Student: The target is an acyl-CoA thioesterase from Halobacteriales: MDAEFRFDVEIPVRYRDLDTLGHVNNAVYATYLEQARAAYVDRVLGMDLEDGGMVLASLEIDFRRPVDAAVGSIRVECGAVSVGDSSFRMGYRVRDDDGDGDGDEPAATAESVQVAWDGASSRPLPAAWRESLRAFEPGLS

The starting design is a 64-residue minibinder: GPRRLKRIRVRTPALPFPAAYELIARAQREIRARGEDRVTVPLVVLVDPDGVRVVPVPIEMTWE

In silico complex, binder last:
Amino acid sequence: MDAEFRFDVEIPVRYRDLDTLGHVNNAVYATYLEQARAAYVDRVLGMDLEDGGMVLASLEIDFRRPVDAAVGSIRVECGAVSVGDSSFRMGYRVRDDDGDGDGDEPAATAESVQVAWDGASSRPLPAAWRESLRAFEPGLS
Amino acid sequence: GPRRLKRIRVRTPALPFPAAYELIARAQREIRARGEDRVTVPLVVLVDPDGVRVVPVPIEMTWE
């Protein structure tokens, strides 16, 4: 994924996030992506994910290299990359901040699809969300 | 050397947060036990006011 992201969050790596080898546990990446997604949706849509108007339909994570406990924190870059009728896709890039790697390659990349939800089924993406996503992400149509 | 997880893919018609972490963690344990690269994990969803719904969630993991 070569997307240029305008949004990122810094997330502390907690001791409990680590496996026995001192690396971030693979399943824990889903929690980092969720934190970034929640922050993005709040910033761009003015919406709280806990209100139930949006559900996750898919998540794909590609691991490139492990994240060592020494980094202290990671940065998740993310943003909407496409918009459908009832859904939008987000891209993510996870970077460690230790500075001793190449600097060009992320530790992981990811994509997720979120669906607008009425409490029982999918619904058309609210026009206000579409307008907000387009305003924040100039590459969207 | 030991196998390294390359990719996780989760697909569901709906997945309320924070279920993704728990689903992935369970899938890793089951895949390790069975030696397969794909499992379907039952997600138990509480539906107000007191209902329970079970949603099958396919999870695929690829190692290098």
């Amino acid at each position: 994924m070569d997307a240029e992201f305008r949004f990122d969050v810094e997330i502390p790596v907690r001791y409990r996030d680590l496996d026995t080898l001192g690396h971030v546990n693979n399943a824990v990446y889903a929690t980092y992506l969720e934190q970034a997604r929640a922050a993005y949706v709040d910033r761009v849509l003015g919406m709280d994910l806990e209100d139930g108007g949006m559900v996750l339909a898919s998540l794909e994570i590609d691991f490139r290299r492990p994240v060592d406990a020494a980094v202290g924190s990671i940065r998740v870059e993310c943003g909407a990359v496409s918009v459908g009728d009832s859904s939008f896709r987000m891209g993510y890039r996870v970077r460690d901040d230790d500075g001793d790697g190449d600097g060009d390659e992320p530790a992981a990349t990811a994509e997720s699809v979120q669906v607008a939800w009425d409490g029982a089924s999918s619904r058309p993406l609210p026009a206000a969300w579409r307008e907000s996503l387009r305003a924040f992400e100039p590459g969207l149509s | 050397g030991p196998r390294r997880l390359k990719r996780i893919r989760v697909r569901t018609p709906a997945l309320p947060f924070p279920a993704a972490y728990e689903l992935i963690a369970r899938a890793q344990r089951e895949i390790r036990a069975r030696g397969e690269d794909r499992v379907t994990v039952p997600l138990v969803v509480l539906v107000d006011p007191d209902g329970v719904r079970v949603v099958p969630v396919p999870i695929e993991m690829t190692w290098e």

Where do they meet?

Tutor: All structures and binding changes here are computed predictions, not observations. The binder's first strand pairs with the target strand running from L56 to F63. The loop and helix that follow rest against target V55, W117 and a helical surface including A27, V28, T31 and E34.

Student: Take binder substitutions T to A at position 12 and Y to E at position 21. T12 pairs with and rests on target A57; Y21 lies against target A27, V28 and T31. Does this design bind more or less avidly?

Tutor: More avidly, by prediction, so it becomes the working design. A12 keeps only the backbone hydrogen bond. E21 still touches target A27 and V28 and hydrogen-bonds to T31, while binder F17 gains target E50. The new bond may help, but neither substitution is isolated.

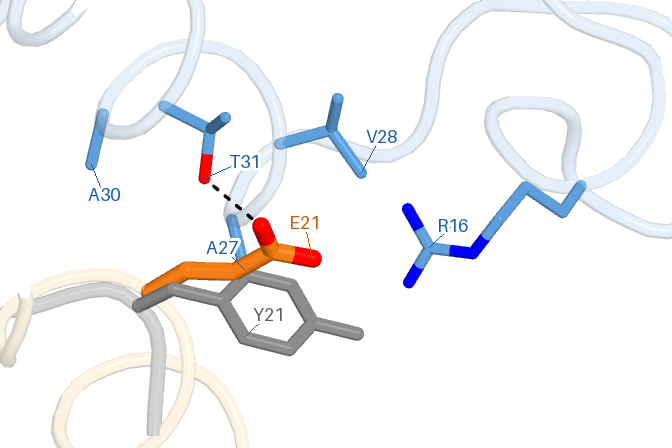
Y to E at position 21 near target A27, V28 and T31, with the old side chain gray, the new orange and target residues blue. Throughout, dashed lines are the polar contacts of just the one model drawn; the text follows the consensus of the predictions, so the two can differ.

Student: Would E to I at position 21, replacing that hydrogen-bonding group, raise or lower binding?

Tutor: The prediction is lower, so E21 stays. No reliable bound structure emerges. Perhaps a short, branched, nonpolar side chain suits target T31 less than tyrosine or glutamate, with their polar tips.

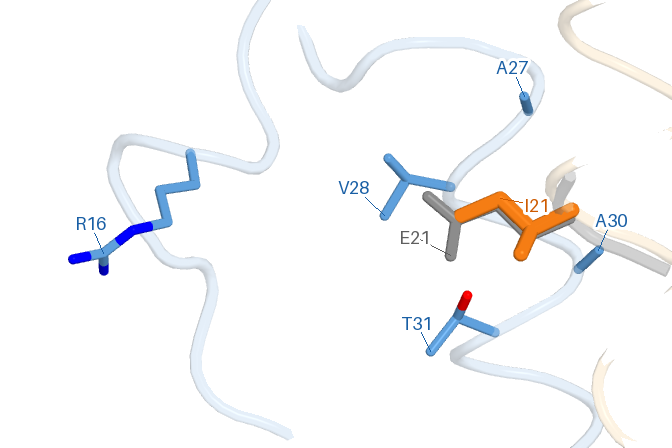
E to I at position 21, beside target A27, V28 and T31.

Student: Consider V to L at position 10 and L to F at position 15. Their backbones pair with target L59 and L56, respectively, and L15 also nestles against L56. Improvement or regression?

Tutor: Neither; predicted binding is on par, and both are dropped. L10 keeps its pairing. F15 loses its own and only grazes target V55 and L56, while binder F17 trades target E50 for L56, possibly compensating.

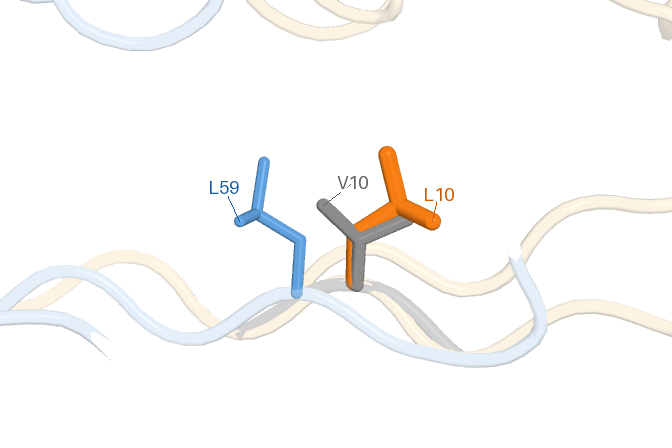
V to L at position 10, beside target L59.

Student: What about F to M at position 17 and P to S at position 18, in the helix? F17 contacts target E34, L49 and E50; P18 skims E34.

Tutor: That design is predicted to bind more avidly, and both carry forward. M17 settles among target R37, L49, M54, V55, L56 and Q114, while S18 stays peripheral. Flexible methionine plausibly fits this largely hydrophobic pocket better than a rigid ring, though serine may contribute.

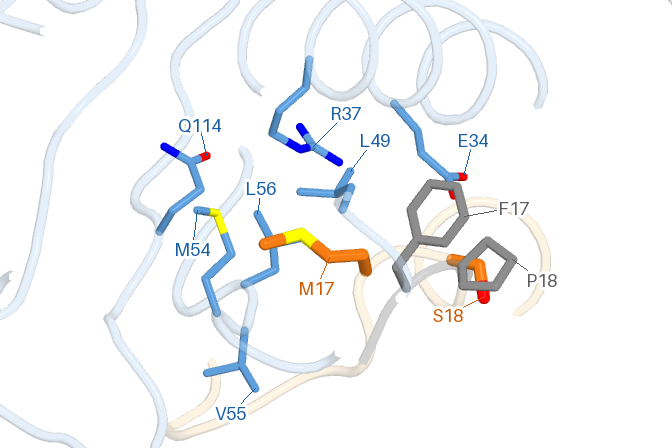
F to M at position 17 and P to S at position 18, with target E34, R37, L49, M54, V55, L56 and Q114.

Student: Now combine R to L at positions 9 and 11, P to V at position 13 and L to N at position 15. R9 forms a salt bridge with target E60, R11 and P13 brush the target strand, and L15 holds target L56.

Tutor: Expect much lower binding, with no dependable pose; none is kept. Losing both a salt bridge and a hydrophobic contact could explain it.

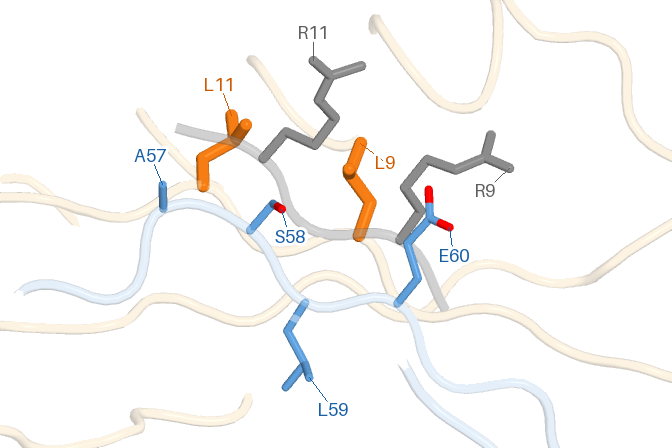
R to L at positions 9 and 11, along target A57 to E60.

Student: Try A to L at position 19, E to Y at position 21, L to A at position 23 and P to G at position 49. Only E21 steadily contacts the target, at A27, V28 and T31.

Tutor: A predicted improvement, and all four join the working design. Y21 covers those same residues without the hydrogen bond. The others remain off the interface, so the contacts leave the gain unexplained.

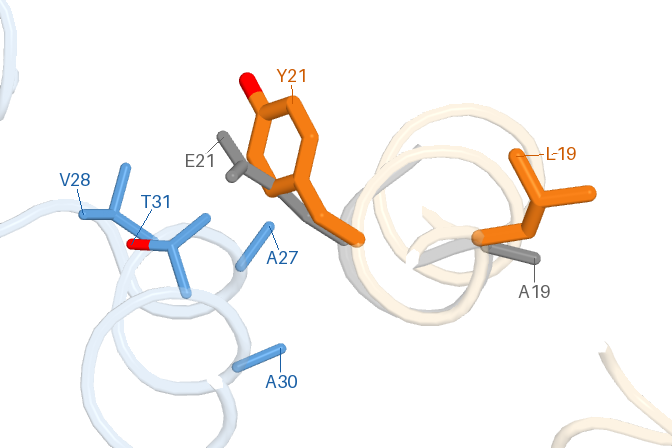
E to Y at position 21 and A to L at position 19, with target A27, V28 and T31.

Student: A12 pairs with target A57, and L15 with target L56. After A to L at position 12 and L to K at position 15, is binding more or less avid?

Tutor: Far less, in the prediction, so both are discarded. No trustworthy complex appears. Leucine may crowd the paired strands, or lysine may put charge against a hydrophobic patch.

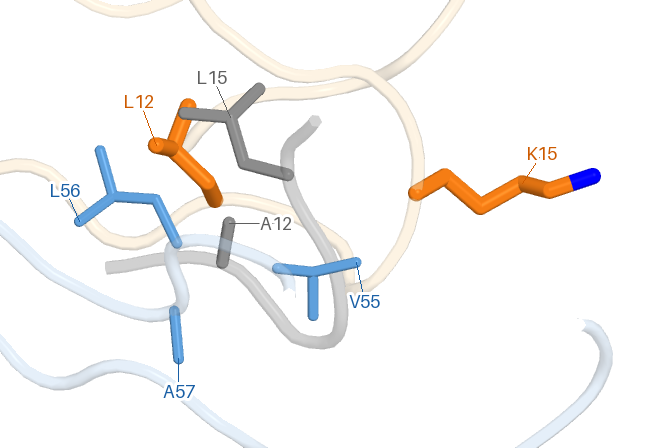
A to L at position 12 and L to K at position 15, near target V55, L56 and A57.

Student: R11 only grazes target A57 and S58. Would R to P at position 11 raise or lower binding?

Tutor: Lower it sharply, by prediction, leaving no convincing pose. R11 stays. Proline lacks an amide hydrogen and constrains the backbone, so it probably distorts the pairing strand.

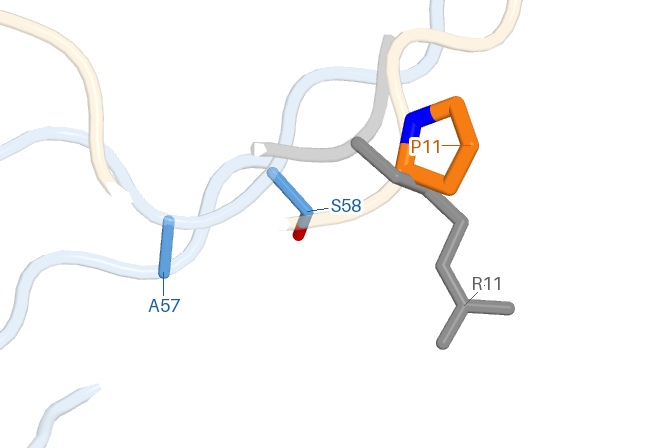
R to P at position 11, beside target A57 and S58.

Student: K6 pairs with target F63. Is K to R at position 6 an improvement or a regression?

Tutor: Neither; modelled binding is level, and K6 remains. Arginine makes the same backbone bond, which presumably depends little on which of these side chains is attached.

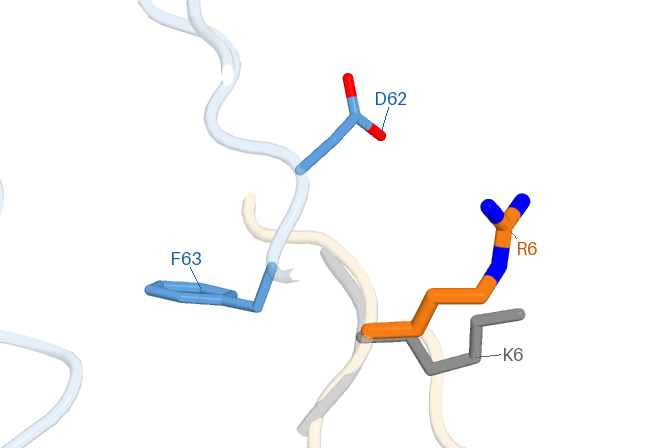
K to R at position 6, beside target D62 and F63.

Student: And A to F at position 20, where the helix lightly touches target L56 and L59?

Tutor: That design is expected to bind far less avidly, so A20 stays. F20 presses against target L56, S58 and L59, but binder L15 loses its packing against L56, and M17 loses target Q114. The ring seems to displace useful neighbours.

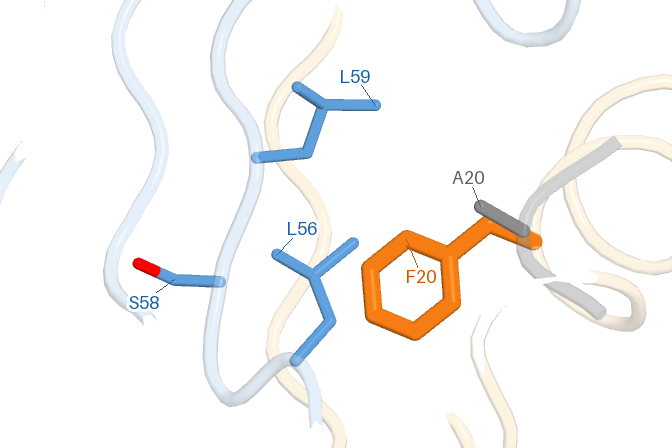
A to F at position 20, with target L56, S58 and L59.

Student: I8 pairs with target I61 and leans on F63; A14 sits against target V55 and W117. What would I to V at position 8 and A to G at position 14 do to binding?

Tutor: Lower it greatly, the prediction says; neither is retained. V8 preserves those contacts, while G14 exchanges its packing for a backbone bond to target L56. A looser loop or less buried hydrophobic surface could be responsible.

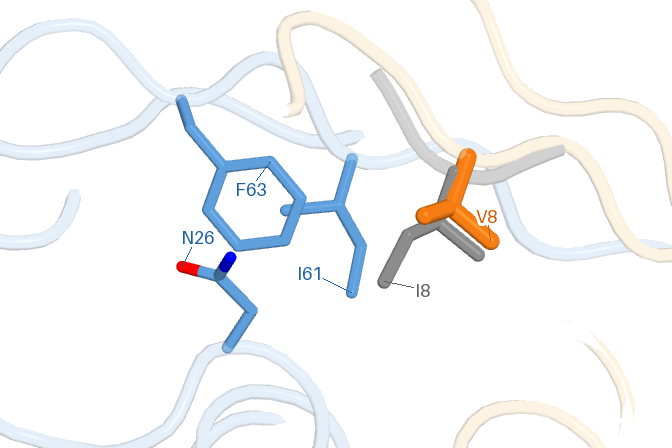
I to V at position 8, near target N26, I61 and F63.

Student: How about R to V at position 11 and S to Y at position 18? R11 skims target A57 and S58, and S18 skims target E34 and E50.

Tutor: A large predicted regression, so the working design stands. V11 skims the same pair, and Y18 only target E34. Such faint contacts don't explain the drop.

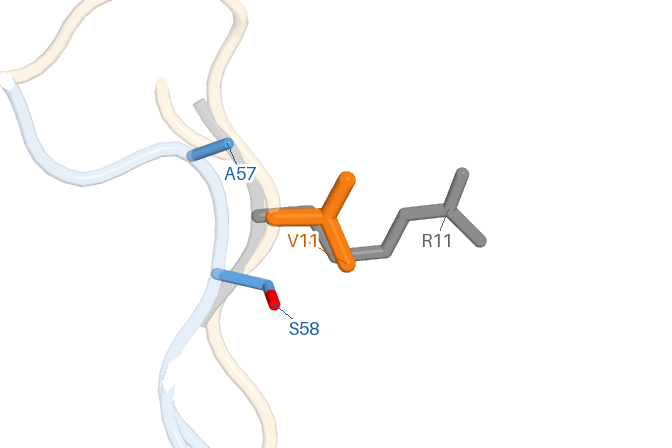
R to V at position 11, beside target A57 and S58.

Student: Take A to N at position 12, which pairs with target A57, and S to H at position 18, near target E34 and E50. More or less avid?

Tutor: Much less, as computed, and both are set aside. N12 keeps the backbone bond, and H18 hardly reaches target E34. The cause is unclear, though either position may prefer small residues.

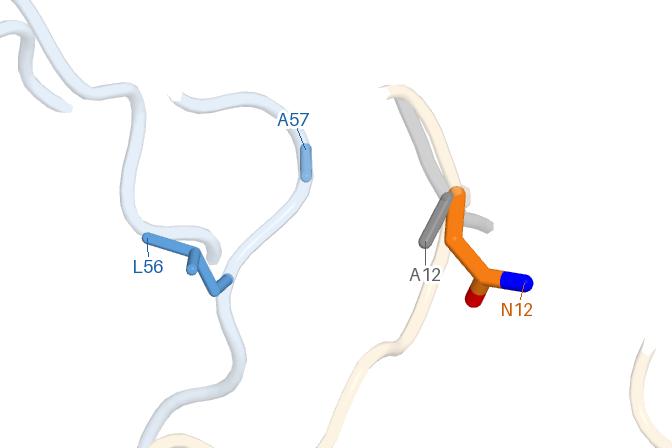
A to N at position 12, beside target L56 and A57.

Student: P58, in the binder's third strand, has no lasting target contact. Would P to A at position 58 raise or lower binding?

Tutor: Raise it, by prediction, so it is adopted. Alanine makes no lasting contact either; it might let that strand form more regularly and steady the fold.

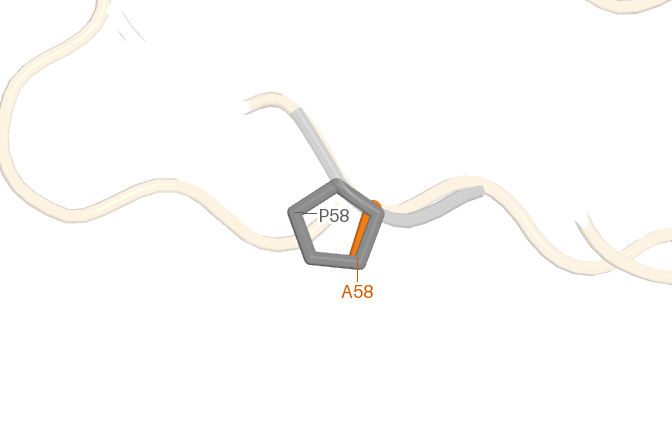
P to A at position 58, with no target residue close enough to draw.

Student: Y21 covers target A27, V28 and T31. Is Y to E at position 21, alone, an improvement or a regression?

Tutor: Neither; they are predicted to perform alike, and Y21 stays. Glutamate's hydrogen bond to target T31 may offset the lost ring. This hints that the earlier gains involving position 21 came from accompanying substitutions.

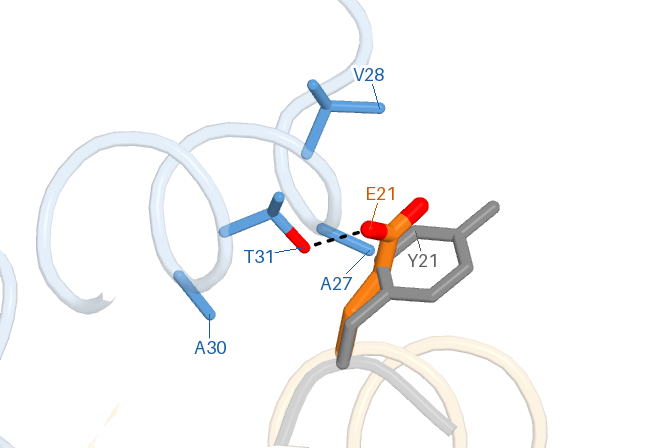
Y to E at position 21, facing target A27, V28 and T31.

Student: A25 brushes target A27, while L43, in the binder's second strand, lies off the interface. With A to V at position 25 and L to I at position 43, does the design bind more or less avidly?

Tutor: More avidly, as modelled, and both are kept. V25 still only brushes target A27, and I43 makes no steady target contact. The interface offers no explanation; better internal packing is one possibility.

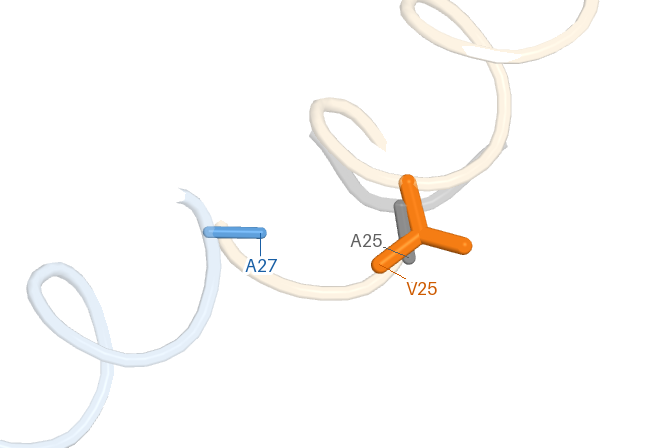
A to V at position 25, near target A27.

Student: Which design is best overall?

Tutor: That one, predicted to bind far better than the start, with a confidently modelled interface. It carries binder A12, M17, S18, L19, A23, V25, I43, G49 and A58: GPRRLKRIRVRAPALPMSLAYEAIVRAQREIRARGEDRVTVPIVVLVDGDGVRVVPVAIEMTWE

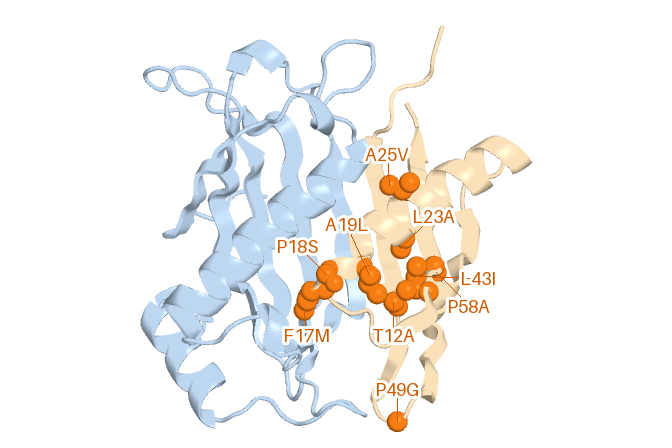
The final complex, with the target pale blue, the binder pale orange and side chains that differ from the start as orange spheres.

Student: So what does this target want from a binder?

Tutor: The predictions favor an unbroken strand and loop, with binder positions 6, 8, 10, 12 and 15 pairing with the target's backbone. Arginines at 7 and 9 complement the target's acidic E60 and D62 patch. Binder L5, I8, V10, A14, L15 and I24 supply hydrophobic packing, flexible M17 fills the pocket beside target L56, and position 21 accepts tyrosine or glutamate.

They disfavor proline at 11, a bulky ring at 20 and isoleucine at 21. Less certainly, because those substitutions come in groups, they favor keeping 12 and 18 small, 15 hydrophobic and 14 as alanine. Positions away from the interface also matter, as the predicted gain from alanine at binder position 58 suggests.